User: How can a nanobody grip a site that combines an arginine-bearing strand with alanine-rich helices, and so presents charge, polar backbone and nonpolar surface together? The target is an HTH cro/C1-type domain-containing protein from Pseudomonadota.

Target: MARRTVFTRQADGAVLRRIVRADGTVERKQHIPAKQWEIAAARAGTGLSQERFARLLGVSKRTLQEWEQGRKRPSGAARVLLKIAARQPEVLLKYAA

Starting nanobody: QVQLVESGGGSVQAGGSLRLSCAASGSISSLRTVGWFRQAPGKEREGVAALNTREGMKYYANSVKGRFTVSLDNAKNTVYLQMNSLKPEDTALYYCAATRYSNLNFFFGGGWRYWGQGTQVTVSA

This is the structural model for those sequences.
């Protein structure tokens, strides 16, 4: 595999995402704020598509996309659900329709 | 049921290297994320490094960046932790852990279903 994605937790809780070549050269990097990282980790933890995860959360796919892109912040209740999805996705998956 | 067995722990002087192994009894690809945690006496358990078995993404704690490398050998159903430039503060009981979800919650610590019994790493000054 020529490239790999590597995530490193920073001291302040943010995550550094790097695309690294096989020889160790860093091709790209992106700083992800801690709150945005939690959103990204939440859906990945469930394995659901944006459509299905948005349905589980009771929001539109467009709203979820805007959260994942950092364009909007989730509501208070959605933040709790996102924390659960990131930490214990099996709990939320029991309620997936 | 999946069982995880760690090996490769031991004693080493500061600056040395060790490689830990975590062998899975079932298909390791079904575990989605496999990682290493450590706990020193009197301290909270912390995540060290992890990888996603399907997508190949890797995750590292700030305290080990640049020194530790996690890797996967699918043929042997084994995840490795290469530990270089070891320091006395790396002394801990190291656990292999796994979850069936492709999740980035390594840094949150919850949701890990399968745990090994641990292997001791001791780094002397």
């Amino acid at each position: 595999m020529a490239r790999r994605t590597v995530f490193t937790r920073q001291a302040d809780g943010a995550v550094l995402r790097r695309i690294v070549r096989a020889d160790g050269t860093v091709e790209r990097k992106q700083h992800i704020p801690a709150k945005q990282w939690e959103i990204a980790a939440a859906r990945a933890g469930t394995g659901l598509s944006q459509e299905r995860f948005a349905r589980l959360l009771g929001v539109s796919k467009r709203t979820l996309q805007e959260w994942e892109q950092g364009r909007k912040r989730p509501s208070g209740a959605a933040r709790v659900l996102l924390k659960i999805a990131a930490r214990q996705p099996e709990v939320l998956l029991k309620y997936a329709a | 049921q999946v069982q995880l067995v760690e090996s490769g722990g031991g004693s080493v002087q500061a600056g040395g290297s060790l490689r830990l192994s975590c062998a899975a009894s079932g298909s390791i690809s079904s575990l989605r994320t496999v990682g290493w945690f450590r706990q020193a006496p009197g301290k909270e358990r912390e995540g060290v490094a992890a990888l996603n078995t399907r997508e190949g993404m890797k995750y590292y704690a700030n305290s080990v960046k640049g020194r530790f490398t996690v890797s996967l050998d699918n043929a042997k159903n084994t995840v490795y932790l290469q530990m270089n430039s070891l320091k006395p503060e790396d002394t801990a009981l190291y656990y292999c852990a796994a979850t069936r979800y492709s999740n980035l919650n390594f840094f949150f610590g919850g949701g890990w279903r399968y745990w090994g019994q641990g292997t001791q790493v001791t780094v002397s000054a």

Reply: It has to bury nonpolar surface while giving partners to the polar groups it covers. The structures here are predictions, and every verdict on binding is computed from them, not measured. Numbering is sequential along each chain, with no antibody scheme. Each mutant is built on and compared with the incumbent, the best design so far.

User: What does Y101N+N105L+F107D do in CDR3?

Reply: Binder Tyr101 rests on target Gly45 and Pro89, Asn105 grazes target Ala41 and Ala86, and Phe107 lies against target Arg9, Val15 and Trp37. The mutant is computed to be unfavorable. It has no reliable pose, so lost aromatic packing is only a possible cause.

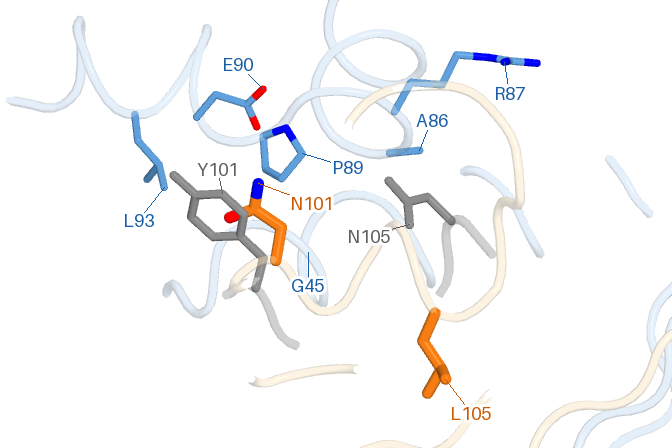
Y101N+N105L is overlaid on the earlier pose near target Gly45, Ala86 and Pro89, with old side chains gray, new ones orange and target residues blue. Dashes in these pictures mark polar contacts in a single prediction; a bond that most other predictions lack is treated as absent in the text.

User: And N103G+N105Y+F107L?

Reply: This again replaces binder Asn105 and Phe107, along with Asn103, which has no steady partner. The combination is computed to be unfavorable. The nanobody cannot be placed with confidence, so contacts offer no explanation.

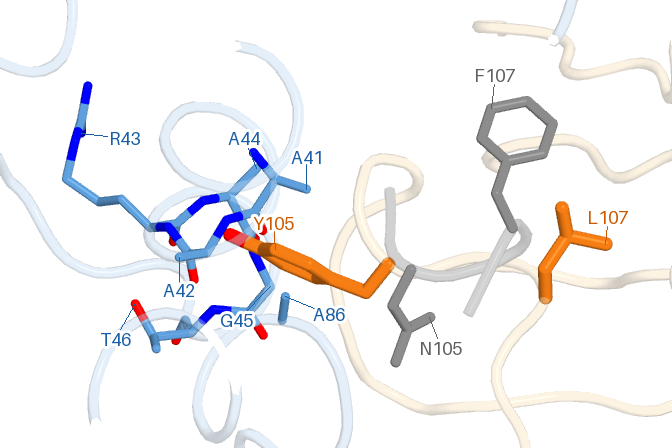
N105Y+F107L is overlaid on the earlier pose near target Ala41, Ala44 and Ala86.

User: What about Y59R+N105E+F108Q?

Reply: Tyr59 in CDR2 touches target Phe7 and Trp37. In CDR3, Asn105 makes its glancing contacts and Phe108 meets target Trp37, Glu38, Ala86 and Arg87. The result is computed to be strongly unfavorable. No dependable pose emerges, but charged or polar groups plausibly suit that aromatic patch poorly.

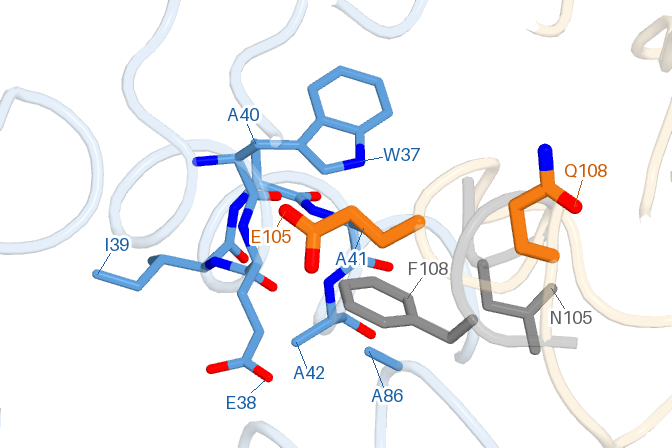
F108Q+N105E is overlaid on the earlier pose near target Trp37, Glu38 and Ala86.

User: How does Y59I fare alone?

Reply: It removes the binder ring lying against target Phe7 and Trp37. The mutation is computed to be neutral, and the starting design remains the incumbent. Ile59 keeps only the Phe7 contact, suggesting that a nonpolar side chain suffices here without a ring.

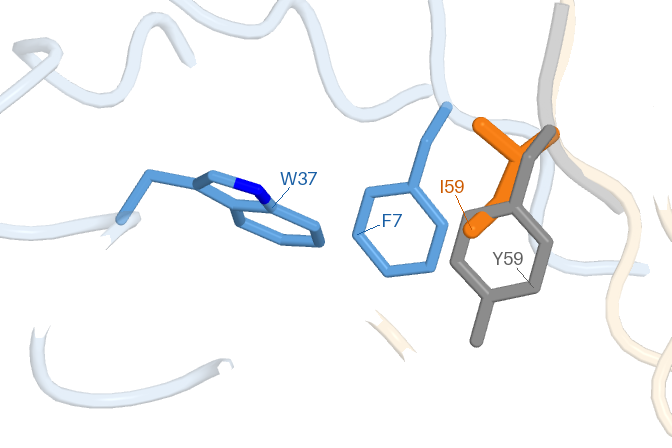
Y59I is shown beside target Phe7 and Trp37.

User: What happens with Y101F+S102T+N103Y?

Reply: Binder Tyr101 contacts target Gly45 and Pro89, Ser102 brushes target Ala44 and Gly45, and Asn103 is unengaged. Together the mutations are computed to be neutral and are not kept. Phe101 lies on target Pro89, Glu90 and Leu93 while the other two hardly reach the surface, so the mutant seems to trade one contact patch for another.

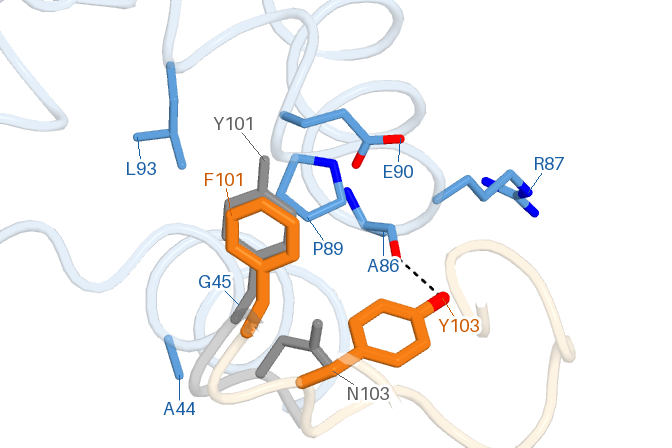
Y101F+N103Y is shown with target Gly45, Pro89, Glu90 and Leu93.

User: What does G56D do in CDR2?

Reply: Binder Gly56 only skims target Arg4 and Thr5. Aspartate is computed to be favorable and joins the incumbent. Asp56 forms a backbone hydrogen bond with Thr5, and binder Leu104 gains contact with target Phe7. Replacing flexible glycine may steady the strand pairing, and a negative charge should suit the nearby arginines.

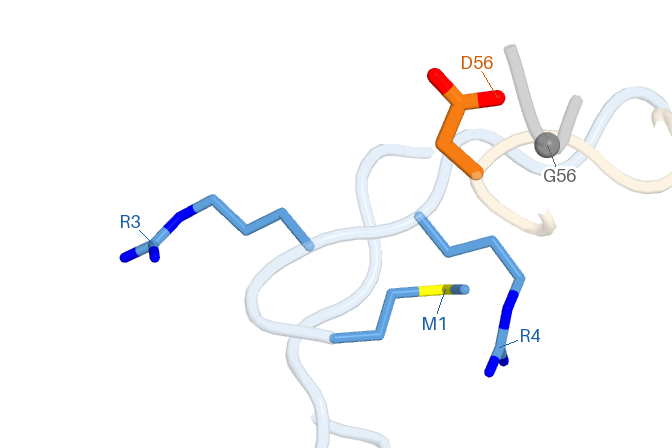
G56D is shown near target Met1, Arg3 and Arg4.

User: And K58T?

Reply: Binder Lys58 lies against the positively charged target Arg4, while its backbone pairs with target Thr5 and Phe7. This mutation is computed to be favorable and is carried forward. Thr58 preserves the pairing, and binder Asp56 now settles against Arg4. Relief of charge repulsion is the likely reason.

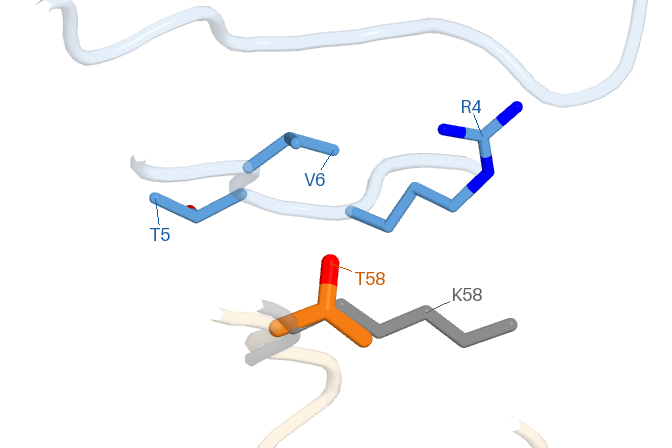
K58T is shown alongside target Arg4, Thr5 and Val6.

User: What comes of Y101H+S102V+F107Y?

Reply: In this incumbent, binder Tyr101 has no stable contact, Ser102 brushes target Ala44 and Gly45, and Phe107 leans on target Arg9. Computed to be favorable, the mutant becomes the incumbent. His101 hydrogen-bonds to the Ala44 backbone and touches target Gly47, Val102 stays peripheral, and Tyr107 retains Arg9. The new bond could explain the gain, though no mutation is isolated.

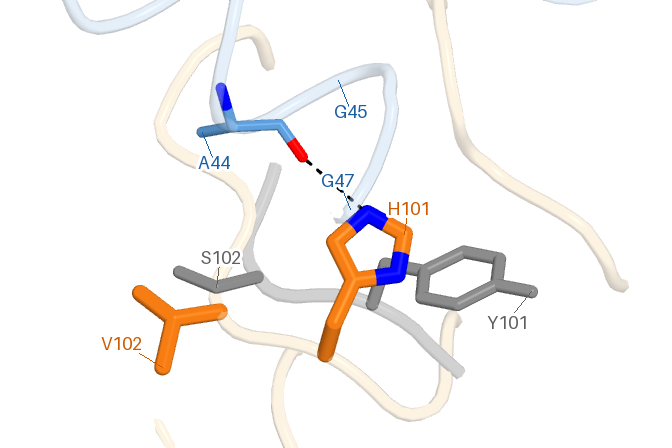
Y101H+S102V is shown with target Ala44, Gly45 and Gly47.

User: How about Y59D+H101Q+N105V?

Reply: Binder Tyr59 covers target Phe7, His101 engages target Ala44 and Gly47, and Asn105 touches target Ala41 and bonds to the backbone of target Ala86. The set is computed to be strongly unfavorable, with no trustworthy pose. A carboxylate beside Phe7 and disrupted hydrogen bonds could both contribute.

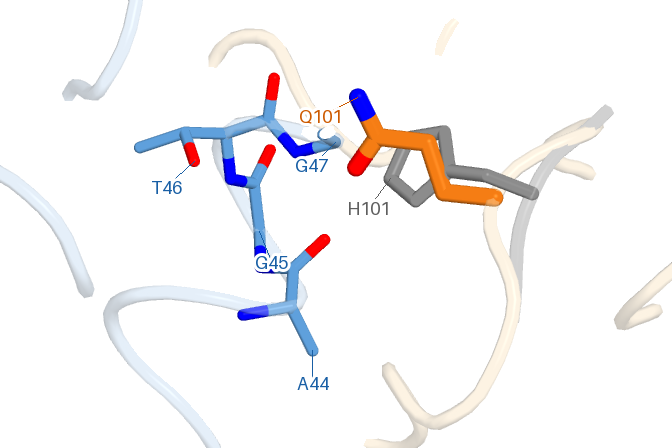
H101Q is overlaid on the earlier pose near target Ala44 and Gly47.

User: What about M57W+N103P+L104W?

Reply: Binder Met57 lies over target Thr5 and Phe7, Asn103 grazes target Ala44 and Gly45, and Leu104 nestles among target Trp37, Ala41 and Ala44. This mutant is computed to be unfavorable. Trp57 keeps the same partners, Pro103 has none, and Trp104 meets Phe7 and Ala44. Binder Glu44 gains a salt bridge to target Arg87, but His101 loses its hold. Bulk at 104 or proline's rigidity may distort CDR3.

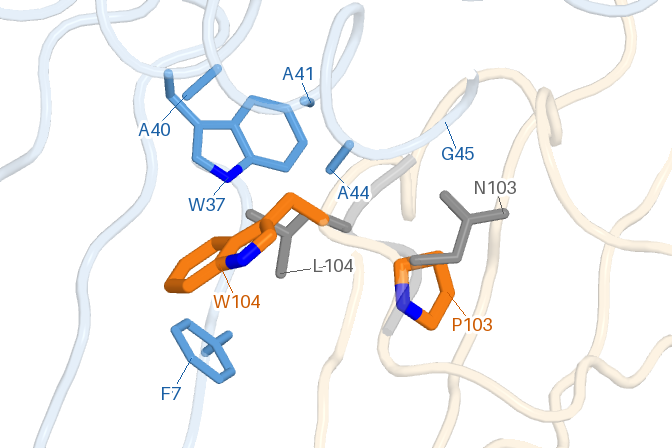
L104W+N103P is shown with target Phe7, Trp37, Ala41 and Ala44.

User: What does T58L change?

Reply: Binder Thr58 pairs with target Thr5 and Phe7 through its backbone. Leucine is computed to be neutral, so threonine stays. Leu58 keeps those bonds and adds contact with target Val6, which apparently counts for little.

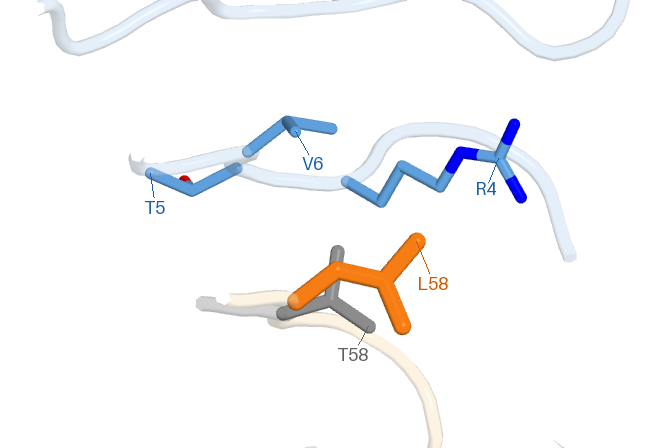
T58L is shown beside target Arg4, Thr5 and Val6.

User: And D56Y+N103H+L104F?

Reply: Binder Asp56 engages target Arg4 and Thr5, Asn103 skims target Ala44 and Gly45, and Leu104 fits against target Trp37, Ala41 and Ala44. Replacing them is computed to be unfavorable. Tyr56 keeps the backbone bond but leaves Arg4, His103 remains marginal, and Phe104 retains only Trp37. Either the lost negative charge or a ring's poorer fit against the alanines might be responsible.

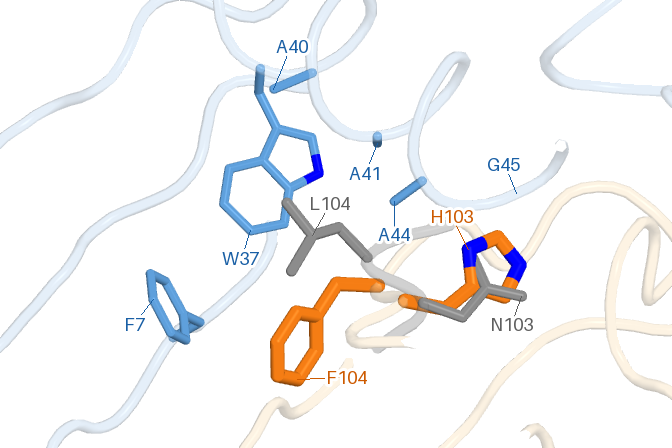
L104F+N103H is shown with target Trp37, Ala41, Ala44 and Gly45.

User: How does M57I+G110D+G111L compare?

Reply: Binder Met57 covers target Thr5 and Phe7. Both CDR3 glycines lightly touch target Gly45 and Pro89, with Gly110 also near target Ala86 and Arg87. The outcome is computed to be neutral, and the incumbent stands. Ile57 keeps its partners, Asp110 grazes target Gln88, and Leu111 meets Arg87 and Pro89. The pose shifts and His101 loses its bond to target Ala44, so gains and losses may cancel.

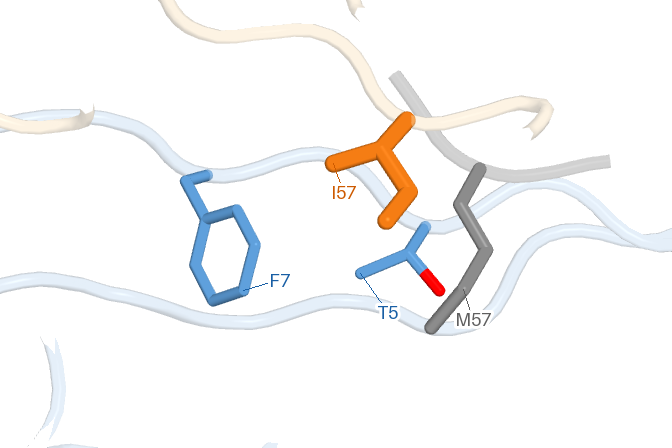
M57I is shown against target Thr5 and Phe7.

User: What happens with M57W+T58M+F108L?

Reply: Binder Met57 and Thr58 run along target Thr5 and Phe7, while Phe108 rests on target Arg87. The mutations are computed to be favorable together, and all enter the incumbent. Trp57 and Leu108 keep those partners, Met58 adds target Arg4 and Val6, and binder Tyr59 gains a hydrogen bond to target Arg9. A closer overall fit is plausible, but the credit cannot be divided.

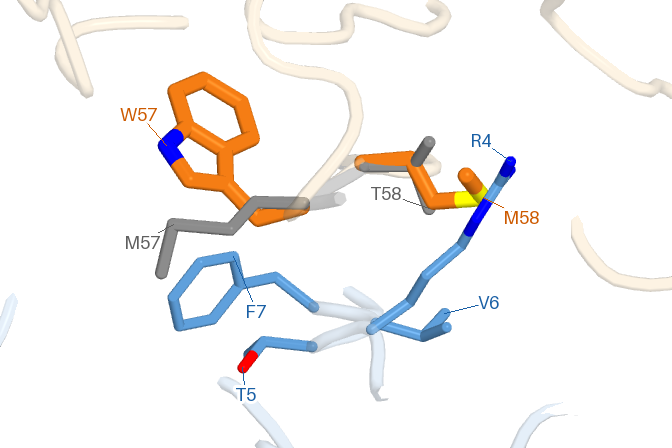
T58M+M57W is shown along target Arg4, Thr5, Val6 and Phe7.

User: What does the reversion M58T show?

Reply: Binder Met58 touches target Arg4 and Val6 on top of its backbone pairing. Reverting is computed to be neutral, and methionine stays. Thr58 keeps only the backbone bonds, which suggests that the preceding gain owes more to Trp57, Leu108 or both.

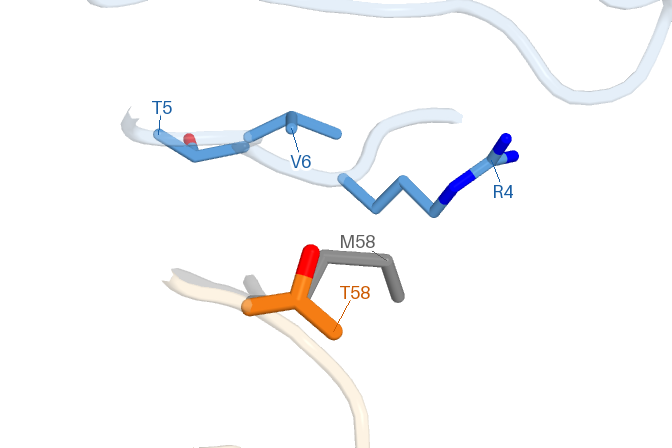
M58T is shown beside target Arg4, Thr5 and Val6.

User: And G110R?

Reply: Binder Gly110 just reaches target Gly45, Ala86, Arg87 and Pro89. Arginine there is computed to be strongly unfavorable. It presses against Arg87, while binder Tyr59 and His101 lose their hydrogen bonds to target Arg9 and Ala44. Charge repulsion, perhaps with crowding, appears to unsettle the wider interface.

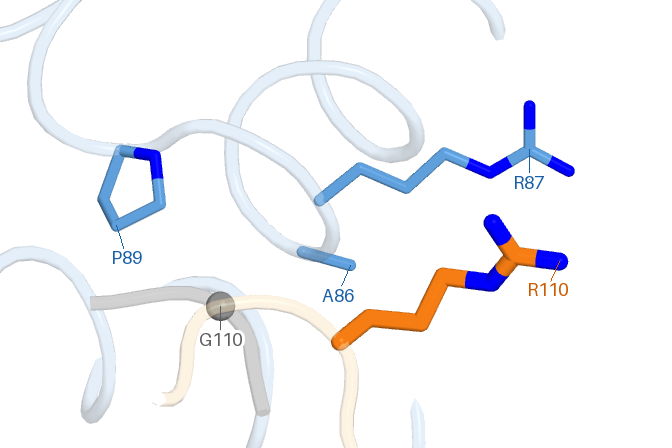
G110R is shown near target Ala86, Arg87 and Pro89.

User: What about W57M+F106W+G110D?

Reply: Binder Trp57 covers target Thr5 and Phe7, Phe106 contacts target Trp37, and Gly110 sits lightly by target Arg87. This combination is computed to be neutral and is not adopted. In a shifted pose, Asp110 forms a salt bridge with Arg87, but Met57 keeps only Phe7, Trp106 merely brushes target Arg9, and binder Tyr59 lets go of Arg9. These losses may offset the bridge.

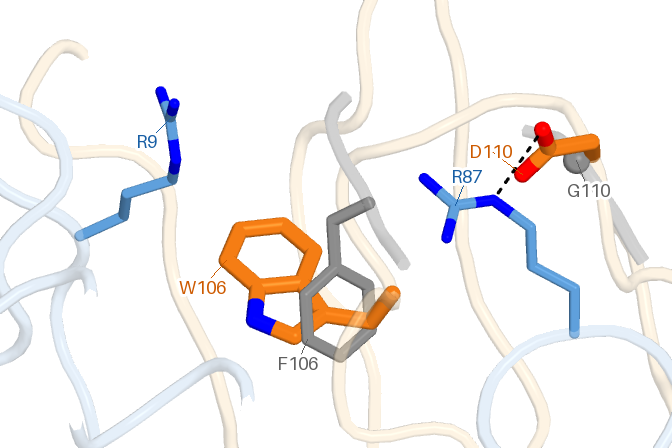
G110D+F106W is shown near target Arg9 and Arg87, with the old binder overlaid on the new pose.

User: Which design is best overall?

Reply: The incumbent carrying G56D+M57W+K58M+Y101H+S102V+F107Y+F108L. It is computed to be far more favorable than the start, and its interface is predicted with confidence.

Its sequence: QVQLVESGGGSVQAGGSLRLSCAASGSISSLRTVGWFRQAPGKEREGVAALNTREDWMYYANSVKGRFTVSLDNAKNTVYLQMNSLKPEDTALYYCAATRHVNLNFYLGGGWRYWGQGTQVTVSA

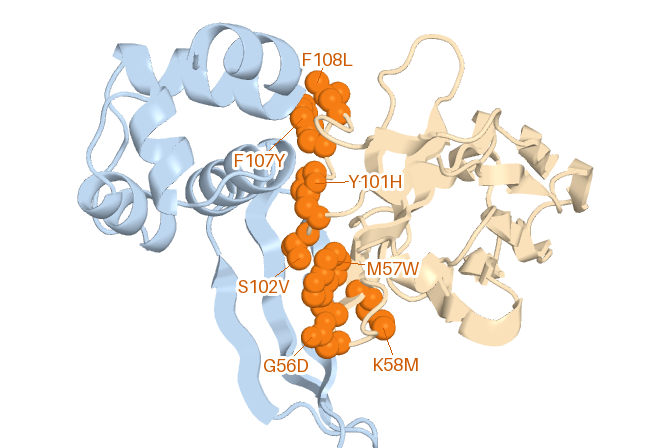
The final complex is shown with the target pale blue, the binder pale orange and side chains that differ from the start as orange spheres.

User: So what does this target want from a binder?

Reply: The predictions favor backbone pairing between binder positions 56, 58, 60 and 62 and target Thr5, Phe7 and Arg9. Aspartate suits 56, and 58 does best uncharged, with threonine, leucine and methionine comparable. Nonpolar or aromatic side chains at 57 and 59 cover target Phe7.

In CDR3, the favored model has His101 and Asn105 hydrogen-bonding to target backbone, Leu104 and Phe106 against target Trp37, and Leu108 on target Arg87. These preferences are less certain because the positions change only in combinations.

Above all, the predictions favor avoiding positive charge at binder 58 and 110, next to target Arg4 and Arg87. More tentatively, they argue against charge at 59, large rings at 104 and loss of the ring at 107.